The target was a HicA family toxin (type II toxin-antitoxin system) from a Deltaproteobacteria bacterium: MCVQRASGNQWKEAVRAFEKAGFRILRRKGSHCLLYKEGGALLIIPVHCAELKIGLLKKEIKKAGLTVEQFKKLL

Starting nanobody, numbered sequentially: EVQLVESGGGLVQPGGSLRLSCAASGSIDVIIRWAWYRQAPGKGRELVAGIDRFGSIKYADSVKGRFTISRDNAKNTLYLQMNSLRPEDTAVYYCAFWIFDFATLSSSLYWGQGTLVTVSS

Co-folded model of the target and the binder:
Amino acid sequence: MCVQRASGNQWKEAVRAFEKAGFRILRRKGSHCLLYKEGGALLIIPVHCAELKIGLLKKEIKKAGLTVEQFKKLL
Amino acid sequence: EVQLVESGGGLVQPGGSLRLSCAASGSIDVIIRWAWYRQAPGKGRELVAGIDRFGSIKYADSVKGRFTISRDNAKNTLYLQMNSLRPEDTAVYYCAFWIFDFATLSSSLYWGQGTLVTVSS
């Protein structure tokens, strides 16, 4: 997934994948969406981009406790 | 800037009760966790009770059934009701809030200065 771009709504697809991993949206404010998993990490997803930068997405995947392969399976 | 101020500590006999309060002031964005910690003389700081943003509550085994954590979101205030107090509960009690700030896109753990609880005959 970090290698393969989906059309249009990359941040929404990423948020959905993180939700499948047990994260919930706490708040969206301005250009960022805050996700949290109870007892776990806090994720910050930009929501204004046509494309999510690969480095940013990889950092959030690691914070979520996932490998890139695991994340791709949730897309 | 966020400031946390504890109150309600003091001297109490074994079996007594105290209620601690922690009032938060300043620019508070998103609170993720609320907690009470304590530090007894010569020991490290330990979690006493905590509330997660999604509602789960955790207690240290040593205080279960005796202490109750609660909060008032409208007042940004955290409480600890301490019943059936024992000499081993003697410690400085600290509140701690984990707060995320959208202006900086970062989070920090904020601590109060502590309130002393002494349980002694």

All structures and binding effects described here were computed, not measured.

## Variant 1: F54N/L105T

In the binder, F54 in CDR2 packed against target R24, L26 and Y36, and L105 in CDR3 against target H32. With both mutations, the nanobody was predicted to bind far worse, so the starting design remained the parent. No reliable pose emerged. Each swap traded hydrophobic surface for a smaller polar group, and either could have been responsible.

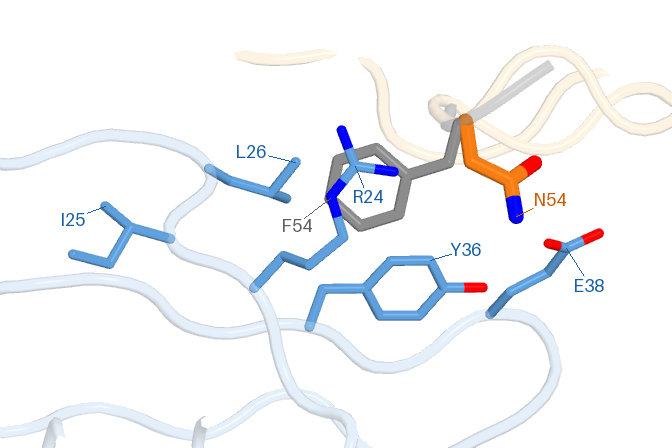
F54N, overlaid on the parent's pose, near target R24, L26 and Y36, with the old side chain gray, the new one orange and target residues blue. In every panel, a dashed line is a polar contact in that particular model; only those that persist from model to model count as bonds in the text.

## Variant 2: I32V

Binder I32 in CDR1 rested on target Y36 and L42. Under I32V, computed binding was worse. Valine, one carbon shorter, only grazed target L26, Y36 and L42. Binder W98 also lost its packing, and binder D29 its salt bridge to target R27, suggesting a wider loosening in this background.

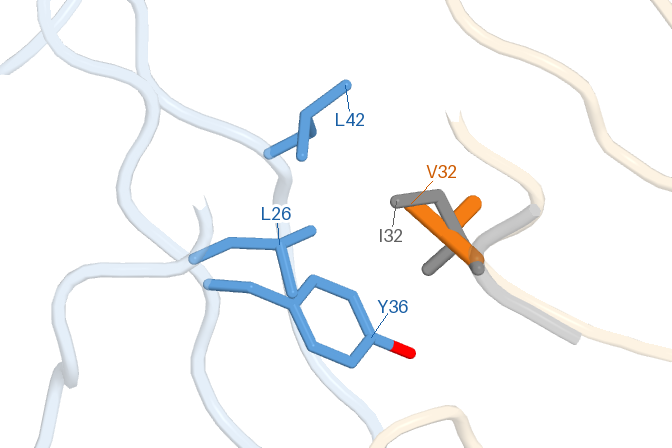
I32V beside target L26, Y36 and L42.

## Variant 3: I32V/D52W

Here I32V was paired with a change to binder D52 in CDR2, which hydrogen-bonded to target Y36 and lay against the like-charged E38. According to the prediction, the pair made the binder far worse at holding the target. Its placement became uncertain. Since I32V alone cost less, tryptophan probably added harm, perhaps through its bulk.

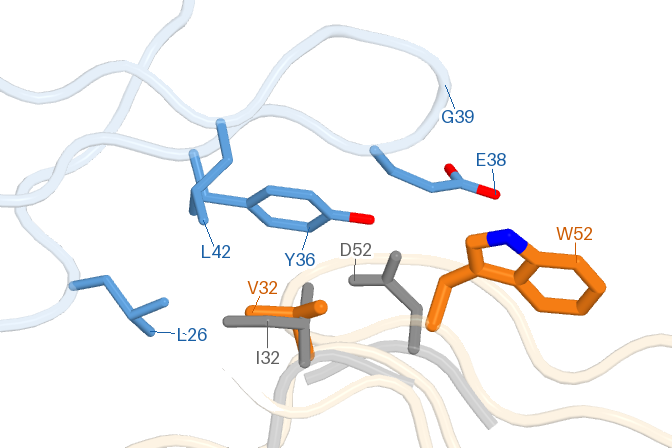
D52W and I32V among target L26, Y36, E38 and L42.

## Variant 4: F102I

Binder F102 in CDR3 lay against target R27, K29, H32 and L34. Following F102I, the modelled complex was far less stable and had no well-defined arrangement. Hydrophobicity alone seemed insufficient: a flat ring can cover the long stems of arginine and lysine in a way that branched isoleucine cannot.

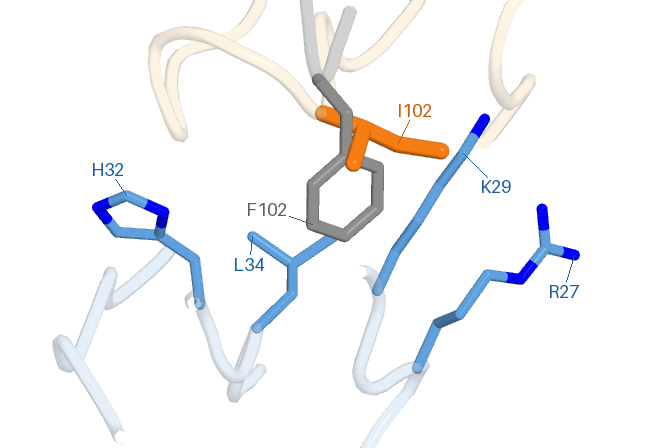
F102I, overlaid on the parent's pose, near target R27, K29, H32 and L34.

## Variant 5: F54Y/F102E

Two binder rings changed together: F54, on target R24, L26 and Y36, and F102, on the patch from R27 to L34. Given these mutations, the binder was expected to bind far worse. It could not be placed reliably. Losing the ring at 102 was the likelier cause, but the added hydroxyl at 54 was never tested alone.

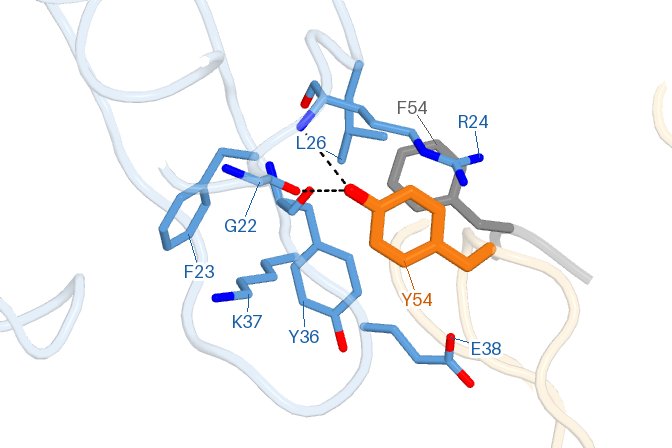
F54Y near target R24, L26 and Y36.

## Variant 6: I32M

This variant returned to binder I32 and its contacts with target Y36 and L42. Under I32M, predicted binding was far worse, with no trustworthy pose. Methionine is longer and more flexible, so the site may prefer a compact, beta-branched side chain.

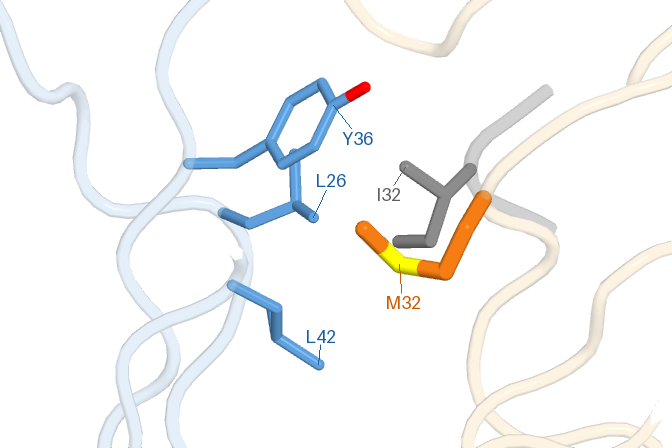
I32M beside target L26, Y36 and L42.

## Variant 7: R53Y/W98R

Binder R53 in CDR2 touched target L26 but sat near the like-charged R27, while binder W98 in CDR3 packed on target Y36 and L42. The prediction had this pair holding the target better, and it became the parent.

Y53 packed on target L26 and hydrogen-bonded to its backbone, and binder I32 now reached L26 too. R98 made no steady contact, binder D29 lost its salt bridge, and binder D52 lost its hydrogen bond and its packing on target E38. Relief of repulsion at 53 plausibly outweighed these losses, though the two mutations were not separated here.

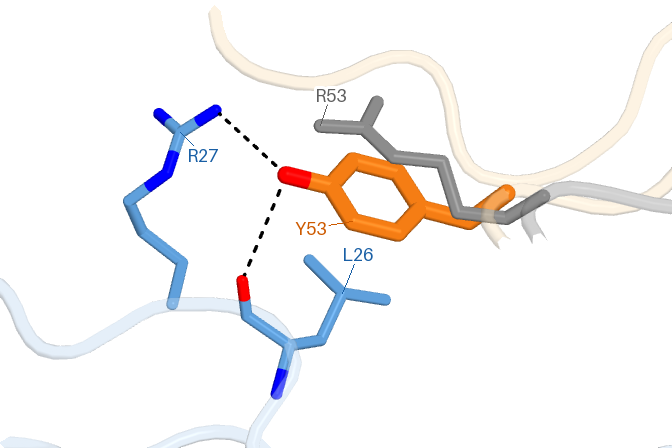
R53Y next to target L26 and R27.

## Variant 8: F102S

In the new parent, binder F102 still covered target R27, K29, H32 and L34. After F102S, the computed complex was far less stable. No dependable pose was found, presumably because serine is too small to cover that surface.

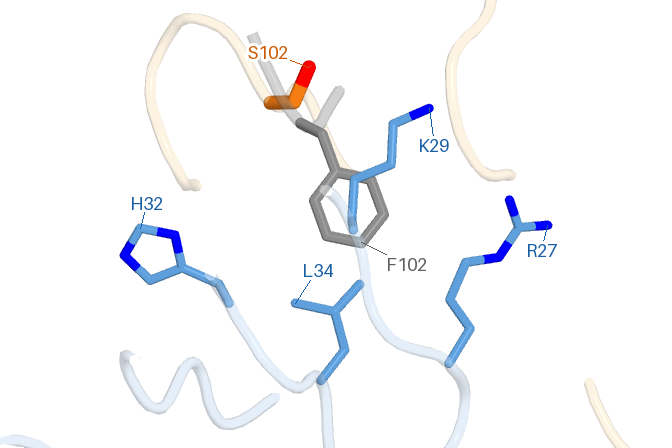
F102S facing target R27, K29, H32 and L34.

## Variant 9: Y53D/L105S

Binder Y53 engaged target L26 through packing and a backbone hydrogen bond, and binder L105 leaned on target H32. With both replaced, the nanobody was predicted to bind far worse. Its position was unresolved. Any attraction between aspartate and target R27 apparently failed to make up for removing two packing side chains.

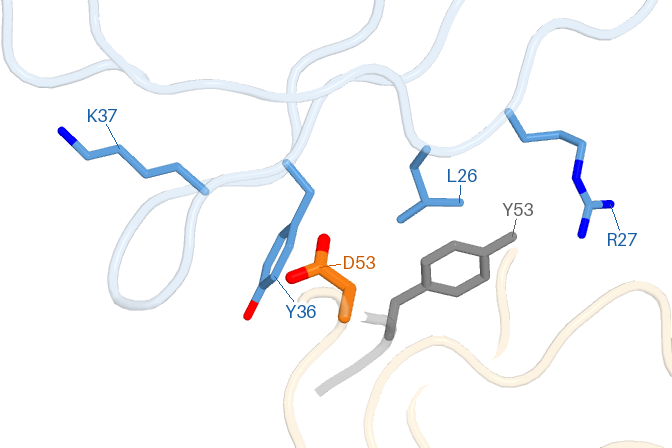
Y53D, overlaid on the parent's pose, near target L26 and R27.

## Variant 10: L105D

This time binder L105, on target H32, changed alone. Under L105D, modelled binding was far worse, and no convincing pose remained. Leucine's nonpolar contact probably mattered, and a carboxylate is costly to shield from water. That would also fit the earlier threonine and serine variants.

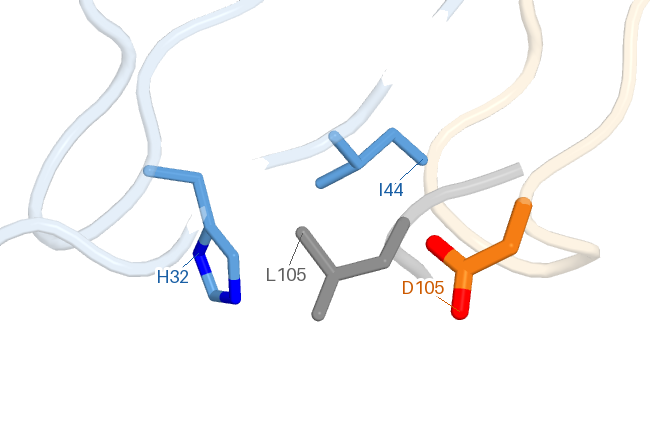
L105D near target H32 and I44.

## Variant 11: I32V/A103S

Binder I32 now packed on target L26 and L42, while binder A103 in CDR3 had no steady contact. According to the prediction, these mutations improved the binder's hold, and both were carried forward.

V32 touched target L26, Y36 and L42, whereas S103 stayed off the target. Binder L105 gained target I44, and binder F100 lost L42. I32V had been unfavorable in the starting design, so the changed background, the serine or both probably made the difference. The contacts did not settle which.

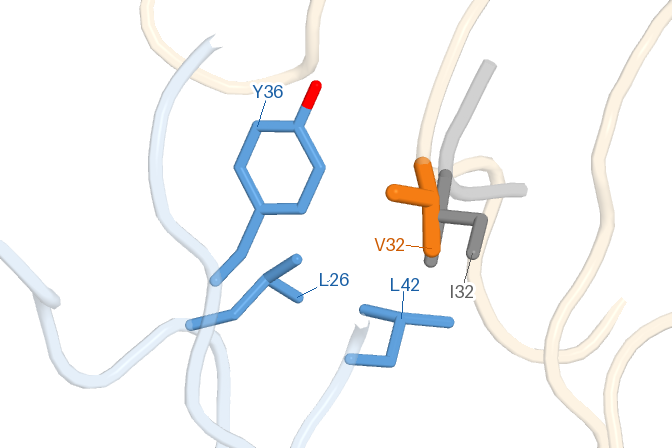
I32V against target L26, Y36 and L42.

## Variant 12: Y53R

Binder Y53 still packed on target L26, and this mutation restored the original arginine. Following Y53R, the predicted complex was far less stable and lacked a clear pose. This isolated the value of tyrosine over arginine in this parent, likely because it packs without bringing a positive charge near target R27.

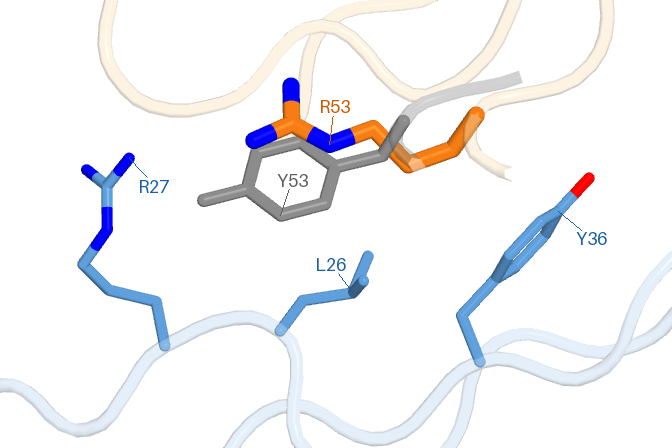
Y53R near target L26, R27 and Y36.

## Variant 13: D29Y/S56Q

Binder D29 in CDR1 now formed a salt bridge with target K29, and binder S56 in CDR2 hydrogen-bonded to target E38. Given both mutations, the binder was expected to bind far worse. No pose could be trusted. Tyrosine removed the charge pairing and glutamine may have been too long for the hydrogen bond, but their shares were unknown.

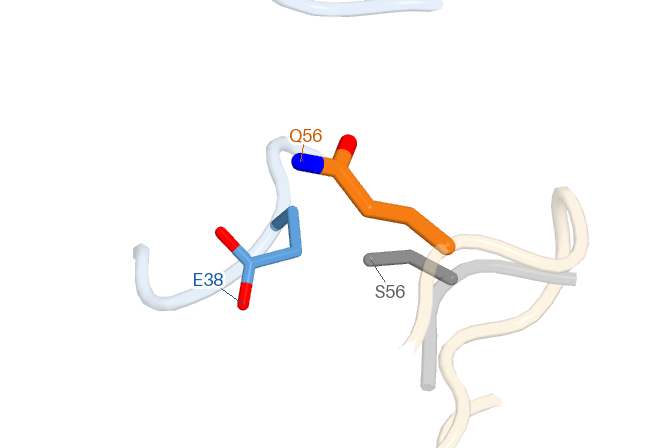
S56Q beside target E38.

## Variant 14: F54V/F102E

Binder F54 still lay on target R24, L26 and Y36, and binder F102 on R27, K29, H32 and L34. Under this pair, computed binding was far worse, with the placement again uncertain. Glutamate might seem suited to the basic neighbors of 102, but ring packing apparently counted for more. The effect of V54 could not be separated.

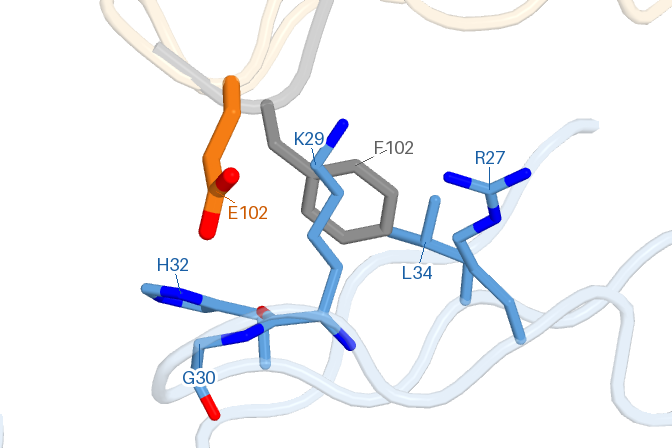
F102E among target R27, K29, H32 and L34.

## Variant 15: F102W

Here binder F102, spanning target R27, K29, H32 and L34, gave way to a larger aromatic. The prediction made the binder worse at holding the target, though less severely than the non-aromatic replacements had.

W102 kept target R27, K29 and L34 and gained R28, but lost H32. Binder F100 regained target L42, while the binder's D29 salt bridge and the contact of L105 with target I44 disappeared. The larger ring probably shifted the fit.

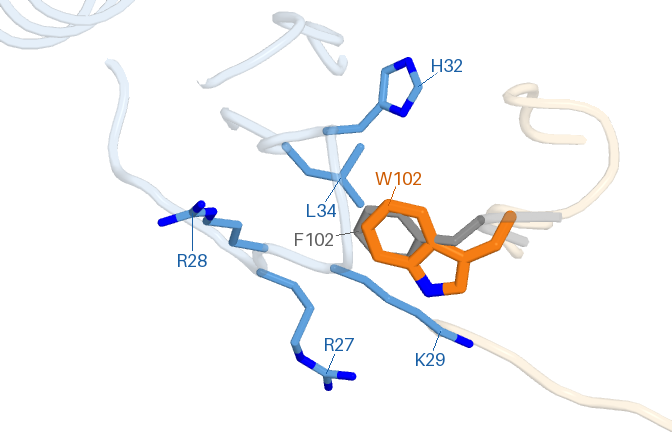
F102W against target R27, R28, K29, H32 and L34.

## Variant 16: V32I/F102W

The same swap of binder F102 was combined with reverting binder V32, which touched target L26, Y36 and L42. Following these mutations, the modelled complex was less stable.

I32 kept valine's partners, and W102 again missed target H32. Binder Y53 gained a hydrogen bond to target R27, but binder D52 came near the like-charged E38. The same salt bridge and I44 contact vanished as with F102W alone, pointing to tryptophan as the main problem.

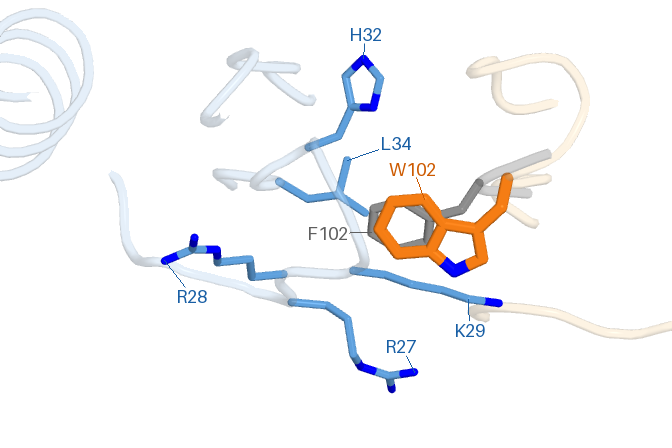
F102W beside target R27, K29, H32 and L34.

## Variant 17: Y53R/S56Y

Binder Y53 rested on target L26, and binder S56 hydrogen-bonded to target E38. With both changed, the nanobody was predicted to bind far worse and had no settled pose. Y53R had done as much alone, so this revealed little about tyrosine at 56.

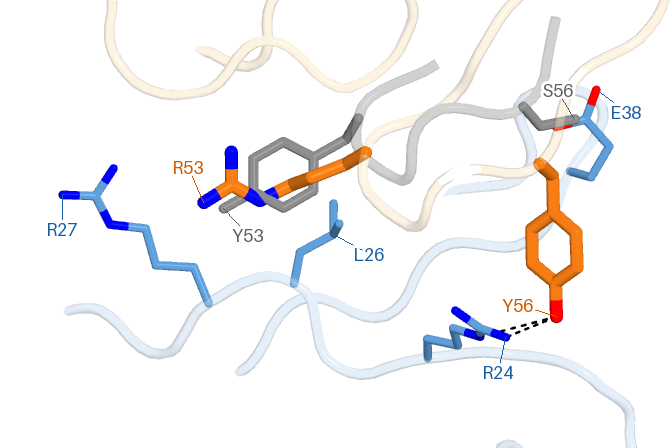
Y53R and S56Y near target R24, L26, R27 and E38.

## Variant 18: R33E

Binder R33 in CDR1 had originally hydrogen-bonded to target Y36 but made no steady contact in this parent. Under R33E, predicted binding was better, and the mutation was kept.

E33 hydrogen-bonded to target Y36 and packed against it, while binder V32 lost that contact. Binder R98 now hydrogen-bonded to the backbone of target G40 and packed on L42. Removing a positive charge near R98 may have let that arginine settle onto the target.

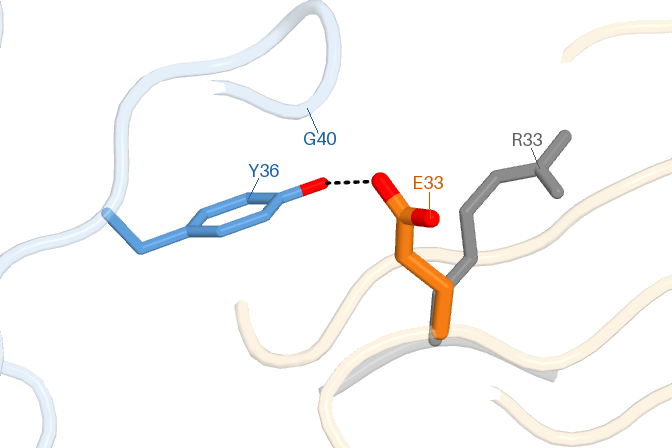
R33E near target Y36 and G40.

## What the predictions favor

The best design carried I32V/R33E/R53Y/W98R/A103S and was predicted to bind far better than the start, with a confidently modelled interface: EVQLVESGGGLVQPGGSLRLSCAASGSIDVIVEWAWYRQAPGKGRELVAGIDYFGSIKYADSVKGRFTISRDNAKNTLYLQMNSLRPEDTAVYYCAFRIFDFSTLSSSLYWGQGTLVTVSS

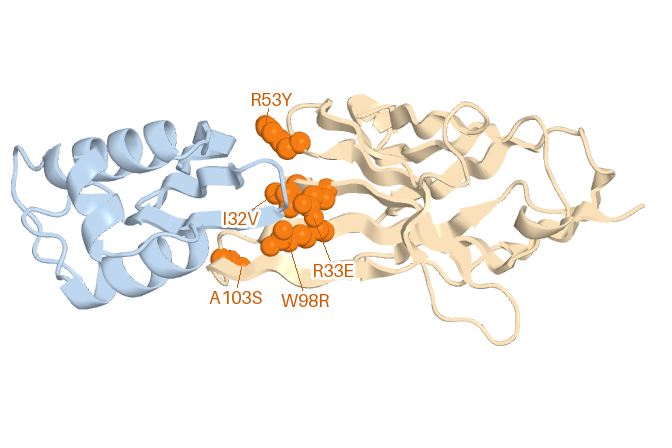
The whole final complex, with the target pale blue, the binder pale orange and side chains that differ from the start as orange spheres.

The predictions favored covering the target's strands with closely fitting hydrophobic side chains. Binder 102 preferred phenylalanine over every alternative tried, against target R27, K29, H32 and L34. Binder 105 favored leucine on target H32 and I44, and binder 53 tyrosine on L26. Binder 32 suited a compact branched residue on target L26 and L42, with the choice of valine or isoleucine depending on the other mutations. Binder F54 and F100 supplied further packing, though F54 was never changed alone and F100 never at all.

Among polar contacts, the best support was for glutamate at binder 33, bonded to target Y36, alongside binder R98 reaching the G40 backbone. The final model also paired binder D29 with target K29 and binder S56 with target E38, neither tested separately.

The predictions argued against arginine at binder 53, methionine at 32, aspartate at 105, and a non-aromatic or larger side chain at 102. Even beside the target's basic residues, no variant that traded a packing side chain for an acid improved predicted binding.